A patch of protein that mixes aromatic and aliphatic side chains with acids and amides poses an awkward chemical problem. A binder has to cover the greasy parts while replacing the hydrogen bonds that the polar groups lose when water leaves. Here the patch belonged to a DUF5615 domain-containing protein from Halobacteriales, and the binder was an antibody Fv. Every structure and effect below was predicted, and none was measured.

The target: MSYRVLCDESIELATTNYLQKLGHDVVRVAEVSELNEGDPDERLARYSRKTNRLVSTRDDDFLTEISPTETAGVLAQRDQSLSAREVGDIVDEMSTYLPQNELTLEYVTDQWLS

The starting Fv: VH: QVQLVQSGAEVKKPGSSVKVSCKASGGSLSNFVISWVRQAPGQGLEWMGWINALLGKTNYAQKFQGRVIITADESSNTAYMELNSLKSEDTAVYYCAKGVGRLLLLLTAIQLLPLTIWGQGTMVTVSS VL: DIVLTQTPLSLPVSLGDQASISCRSSQSLLNSNGNTYLHWYLQKPGQSPKLLIYKVSNLHSGVPDRFSGSGSGTDFTLKISRVEAEDLGVYFCSQTTLDSPPTFGAGTKLELK

The two are predicted to dock like this:
Amino acid sequence: MSYRVLCDESIELATTNYLQKLGHDVVRVAEVSELNEGDPDERLARYSRKTNRLVSTRDDDFLTEISPTETAGVLAQRDQSLSAREVGDIVDEMSTYLPQNELTLEYVTDQWLS
Amino acid sequence: QVQLVQSGAEVKKPGSSVKVSCKASGGSLSNFVISWVRQAPGQGLEWMGWINALLGKTNYAQKFQGRVIITADESSNTAYMELNSLKSEDTAVYYCAKGVGRLLLLLTAIQLLPLTIWGQGTMVTVSS
Amino acid sequence: DIVLTQTPLSLPVSLGDQASISCRSSQSLLNSNGNTYLHWYLQKPGQSPKLLIYKVSNLHSGVPDRFSGSGSGTDFTLKISRVEAEDLGVYFCSQTTLDSPPTFGAGTKLELK
């Protein structure tokens, strides 16, 4: 399965590029004309829901203001030491087990690696 | 790659206890849900319980409730299964195994998907 | 607990044969989210179990395409299109249905005639 993803500013460009290489449909906030860097998290959530794109974020504060049900789903990375390759491998393997339409909130951890 | 390596075989007397270790490498045990499964000689597989070290949560099969204690030590990246008040019927190979899958923290439910990585097994023999 | 009944308990074959193993559940394994958490493992002699198939029909990474799984509700089947020597061993079905303890079938021994 492939995921449709919206990466916020906290996600490294290398992670975006690797996920695209793995076959996922990934865009960044900076690439979307309806969004600007620094927009309130609510606007990001509405765009996610409108376009059916999972919000990918490393920002711990995103979930303090936004319920995942206000988005199309959230990929949350809490371990800031993960490389772009590690993040991409985890998300890619997650997509083999969990269809995007069943994803509300998932953490990017090696629990998903087999 | 993630690997699980278990402690060696043990011979025990009835009424005693055994503690089997399961050391993870190639990954962080604190992220894992580790299940313990046993297999008596010539028999099928029996799930005993699981642990998630990060959440500090355990779940035990009813049959073993009160006799089994599953723990984890994050500093050594090792999970443990202790079985007390051993009987001859407890003679079995004991496995630890890592599941893959969803941990529904916000919903308080834990969904265990398939067990993709298994330890090599630890034979525990209970005889007088 | 959910009981899984496997048939046959022993399946003698020749190399190259088709093989079919049944797993029947005491209750429906269909979860409210539309998934069925029925899995298949192979335990070769002297080894730990290894995952073959998860969620009824999905081949685990590295599993040959001669293996397939099917079924729904209470009735499930594992098939091997052409048995090879490396396929010999004991096959277990297992369920991890939400809100139920995990359970295993008793196993089916695939062995040479």

Numbering runs sequentially along each chain, with antibody residues marked heavy or light. Each mutant was compared with the parent, the best design up to that point.

The first mutant paired heavy S28G and F32W in CDR-H1. The serine's backbone had hydrogen-bonded to target D110, and the phenylalanine had rested against the same residue. The mutant was predicted to bind more tightly and became the parent. Glycine kept the backbone bond, while tryptophan hydrogen-bonded to D110 and also reached target Q111. An aromatic ring with a donor plausibly suited this polar spot, though neither mutation was tested alone.

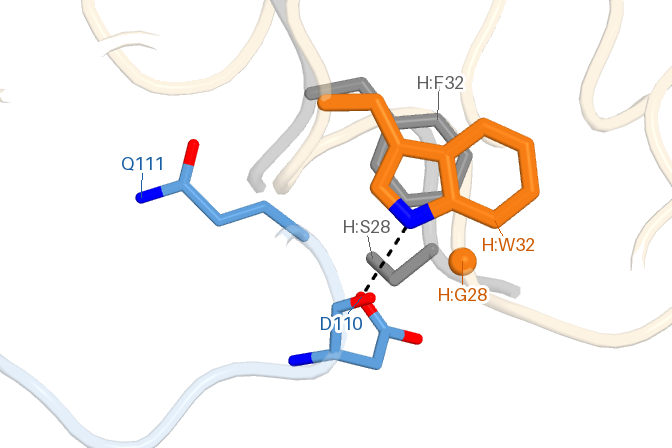
Heavy F32W and S28G beside target D110 and Q111, with old side chains in gray, new ones in orange and target residues in blue. Only one of the repeated predictions is pictured each time, with dashes for its possible hydrogen bonds; the text follows the consensus of the predictions, so the two can differ.

In CDR-H3 came heavy G101Y and L113Q. The glycine had made a backbone hydrogen bond to target Q111, and the leucine had leaned on target W112. Swapping in the pair gave a much stronger predicted binder, and both were carried forward. Tyrosine kept the bond and added packing against Q111, whereas glutamine only grazed target Y97 and L98. The added ring looked the likelier source of the gain.

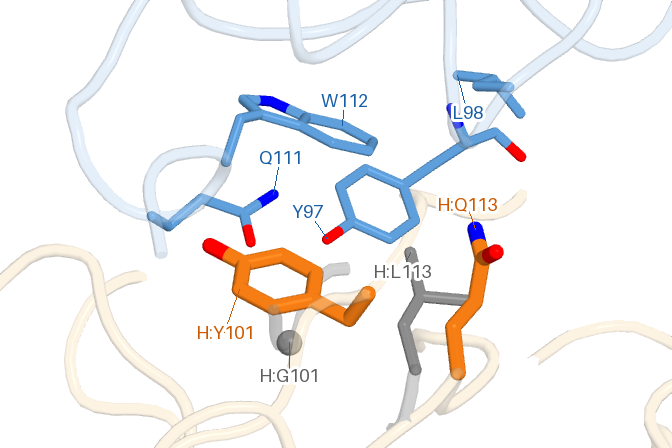
Heavy G101Y and L113Q with target Y97, L98, Q111 and W112.

Heavy W32L removed the ring that engaged target D110 and Q111, while heavy Q111R changed a CDR-H3 residue with no steady contact. The computed consequence for complex formation was a large loss. No reliable pose emerged. Leucine lacks both ring and donor, which may have mattered, but the arginine could also have been responsible.

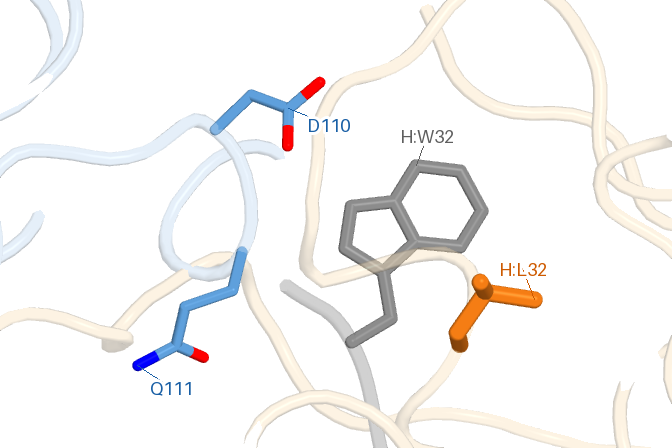
Heavy W32L laid onto the parent's pose, near target D110 and Q111.

In CDR-L1, light N31D changed a residue without a lasting contact, and light Y37F removed a hydroxyl bonded to target E102. Predicted binding was far looser, and the complex could not be placed with confidence. Losing a donor and adding a negative charge near a glutamate could each have hurt.

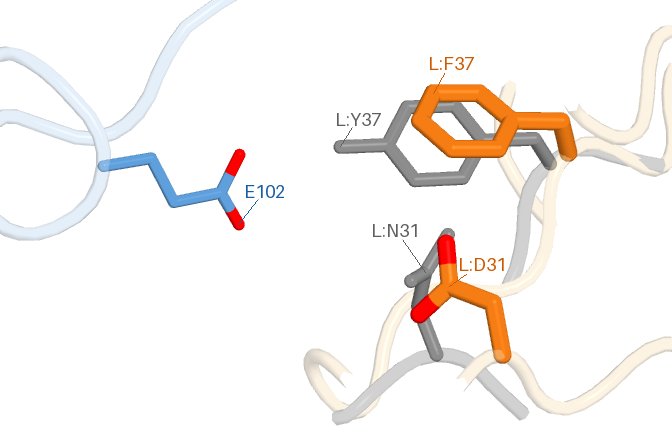
Light Y37F and N31D with target E102.

Heavy N31Y replaced an asparagine now resting on target T109, and heavy Y101G took away the ring against target Q111. Together they left a much weaker binder in the prediction. With no dependable pose, neither the bulk added at one position nor the packing removed at the other could be singled out.

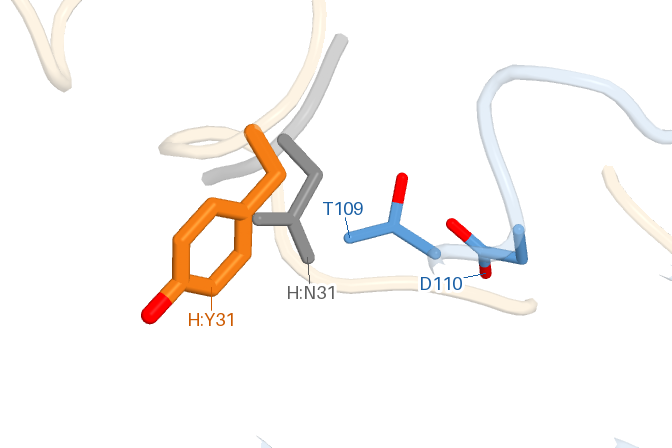
Heavy N31Y laid onto the parent's pose, near target T109 and D110.

Heavy N31S changed that same neighbor of T109, this time with heavy L103V. The leucine had lain along target strand residues L105, E106 and Y107, its backbone bonded to E106. The modelled result was a large loss. Serine kept the T109 contact and bonded to target D110, but valine retained only the backbone bond, and heavy L107 lost target L105. Valine was probably too short to cover the strand, although the serine was not cleared.

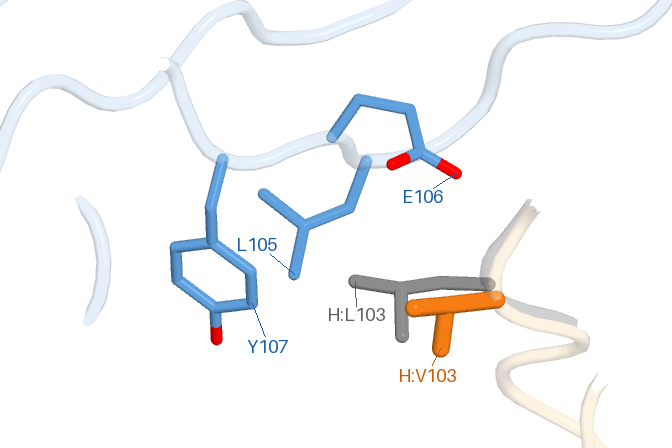
Heavy L103V beside target L105, E106 and Y107.

Heavy N31Y was then tried alone, again replacing the contact with target T109. It was predicted to bind far more loosely, with no trustworthy pose. Tyrosine here was therefore enough to account for the earlier result with heavy Y101G, perhaps because the ring did not fit.

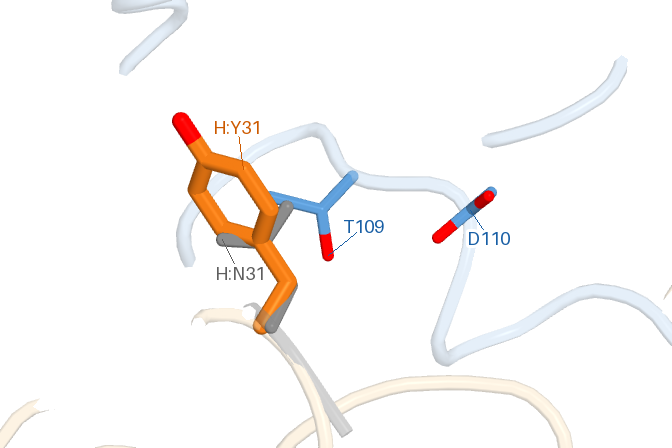
The single mutation heavy N31Y laid onto the parent's pose, near target T109 and D110.

Heavy Q113L put leucine back where glutamine had skimmed target Y97 and L98. This gave a stronger predicted binder and a new parent. Leucine regained target W112, and heavy V2 picked up target S114. A nonpolar side chain apparently suited this greasy spot better than an amide. The reversal also showed that heavy G101Y had driven the earlier gain.

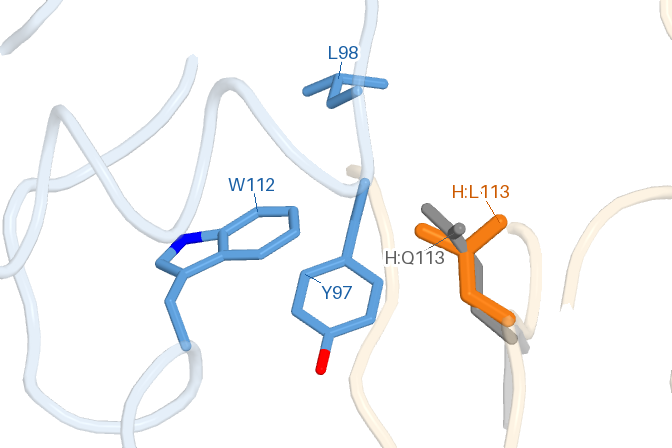
Heavy Q113L among target Y97, L98 and W112.

Heavy G99D altered a glycine that brushed target Q111, and heavy L113N replaced the leucine on target W112. The computed effect was a large loss, and no convincing pose was found. Asparagine may have repeated the polar mismatch, while aspartate may have crowded the loop or constrained its backbone.

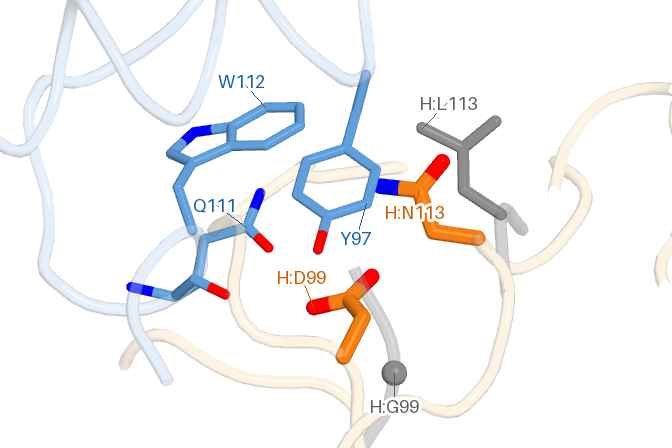
Heavy L113N and G99D laid onto the parent's pose, near target Y97, Q111 and W112.

Heavy V100W enlarged a valine nestled against target Y97 and W112. The mutant was expected to bind much more loosely. Tryptophan touched both rings, but heavy T116 lost target Y97, light N35 lost target E102, and light Y54 lost its bond to the backbone of target T96. The extra bulk seemed to push neighboring contacts apart.

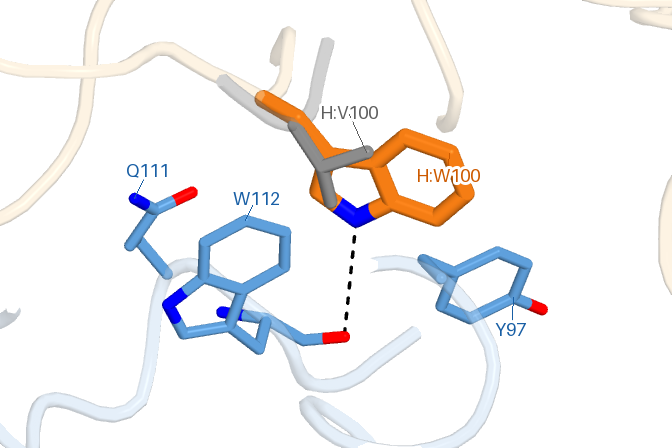
Heavy V100W with target Y97, Q111 and W112.

Heavy G27V changed a glycine at the edge of target D110, and light Y37S shortened the tyrosine bonded to target E102. The pair made a far weaker predicted binder, without a credible pose. Serine probably could not reach the glutamate, and valine may have strained CDR-H1.

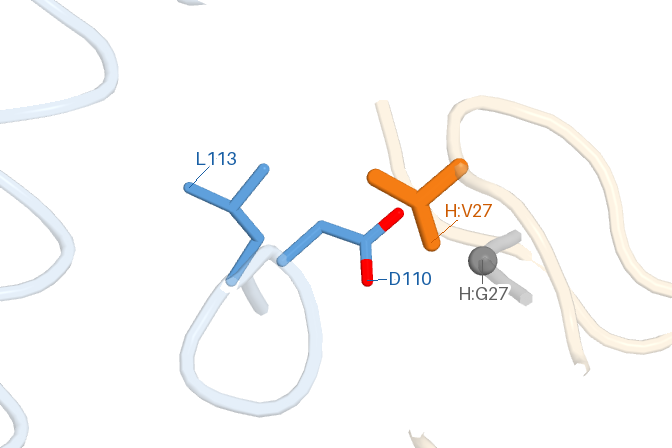
Heavy G27V near target D110 and L113.

Heavy W32Y exchanged the ring that bonded to target D110 and lay against D110 and Q111. It made essentially no difference to predicted binding, and the parent stayed. Tyrosine reproduced those interactions, although heavy V2, L113 and T116 lost contacts. Either aromatic donor seemed able to serve.

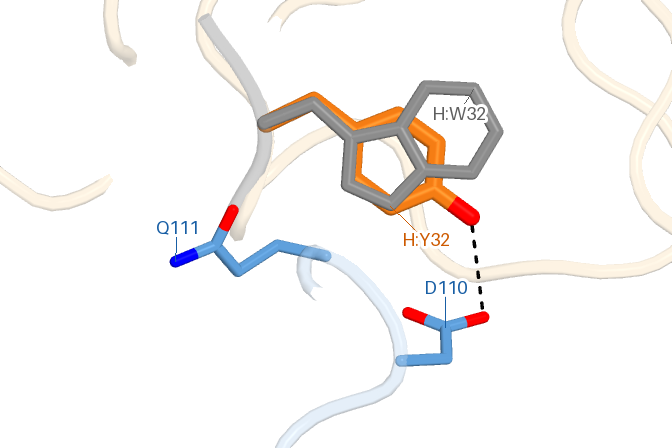
Heavy W32Y beside target D110 and Q111.

Heavy L105F and L113W enlarged leucines that touched target T104 and W112, respectively. Modelled binding was looser. Phenylalanine found no steady partner, and tryptophan settled on target Y97 and L98 instead of W112. Heavy R102 gained a salt bridge to target E106, but heavy L103 lost its hold there, suggesting that one or both rings had shifted the loop.

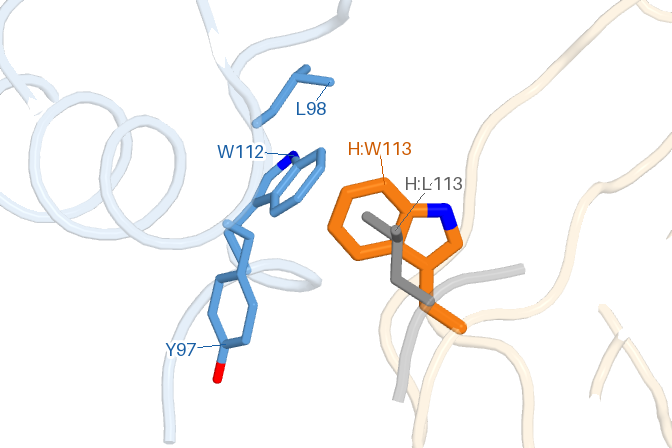
Heavy L113W with target Y97, L98 and W112.

Heavy L113Y replaced the leucine on target W112 again, alongside heavy I117D, where isoleucine had rested on target S114. The outcome was a much weaker predicted binder. Aspartate hydrogen-bonded to S114, but tyrosine made only glancing contact with target Y97, L98 and E102. Heavy L103 again gave way to heavy R102 at target E106, hinting that a ring at heavy 113 disturbed the loop, though the new charge may also have cost something.

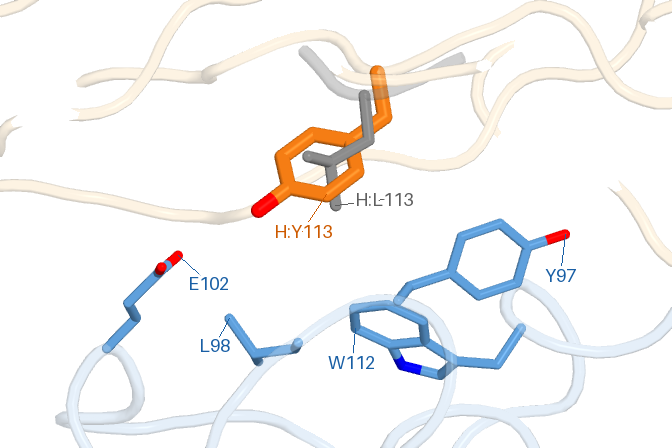
Heavy L113Y with target Y97, L98, E102 and W112.

Heavy K98N shortened a lysine bonded to the backbone of target Q111 and L113, while light N33Y enlarged a residue just reaching target E102. The computed consequence was a large loss. Tyrosine gained contacts with target N101 and E102, but asparagine had no stable contact, and heavy G28 and W32 lost interactions with target D110. The long lysine had probably anchored this side of the interface.

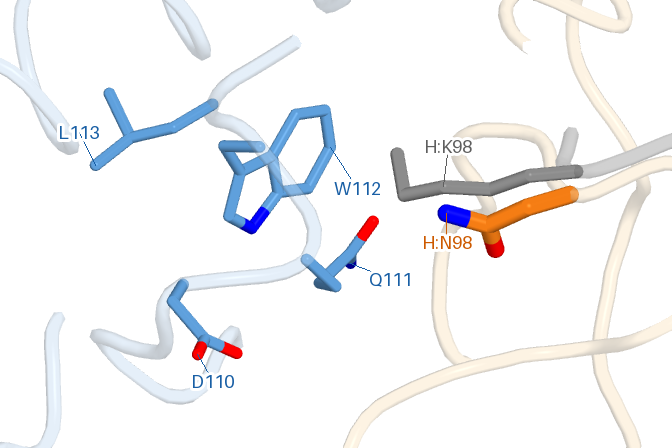
Heavy K98N with target D110, Q111, W112 and L113.

Heavy L113I reshaped the side chain on target W112. With it came light K55M in CDR-L2, removing a lysine that bonded to the backbone of target Y97 and formed a salt bridge with target E102. The mutant was predicted to bind more tightly and became the parent. Isoleucine touched target L98 as well as W112, methionine lay against target P99, and light N31 and N33 gained hydrogen bonds to target E102 and N101, respectively. Better nonpolar packing may have outweighed the lost salt bridge, though the credit could not be divided.

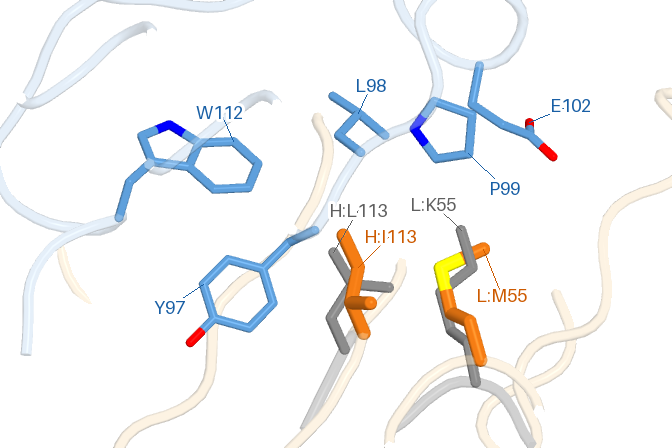
Heavy L113I and light K55M with target Y97, L98, P99, E102 and W112.

That mutant was the best overall, predicted to bind far better than the starting Fv through a confidently modelled interface. It carried heavy S28G, F32W, G101Y and L113I, plus light K55M.

The final Fv: VH: QVQLVQSGAEVKKPGSSVKVSCKASGGGLSNWVISWVRQAPGQGLEWMGWINALLGKTNYAQKFQGRVIITADESSNTAYMELNSLKSEDTAVYYCAKGVYRLLLLLTAIQLIPLTIWGQGTMVTVSS VL: DIVLTQTPLSLPVSLGDQASISCRSSQSLLNSNGNTYLHWYLQKPGQSPKLLIYMVSNLHSGVPDRFSGSGSGTDFTLKISRVEAEDLGVYFCSQTTLDSPPTFGAGTKLELK

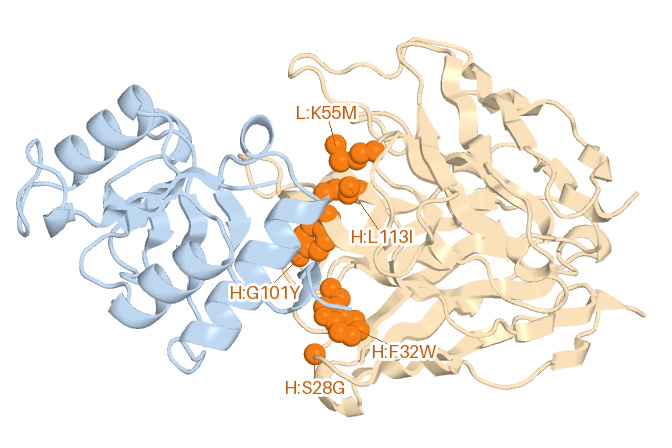
The final complex, with the target in pale blue, the binder in pale orange and side chains that differ from the start as orange spheres.

Around target D110 and Q111, the predictions favored an aromatic donor at heavy 32 and tyrosine at heavy 101, with lysine kept at heavy 98 to reach the backbone. Against target Y97, L98 and W112, they favored compact aliphatic residues: valine at heavy 100 and isoleucine or leucine at heavy 113. The best models also kept heavy L103 along the target strand, light Y37 and nearby asparagines around target E102, and light M55 on target P99, although these preferences rested on paired mutations.

The clearest things to avoid were tyrosine at heavy 31 and tryptophan at heavy 100. Polar or aromatic residues at heavy 113 were also disfavored, as was every mutant that introduced an aspartate, though those always carried a second change. Overall, the predictions favored rings with donors on the target's polar edge and modest aliphatic side chains against its own rings.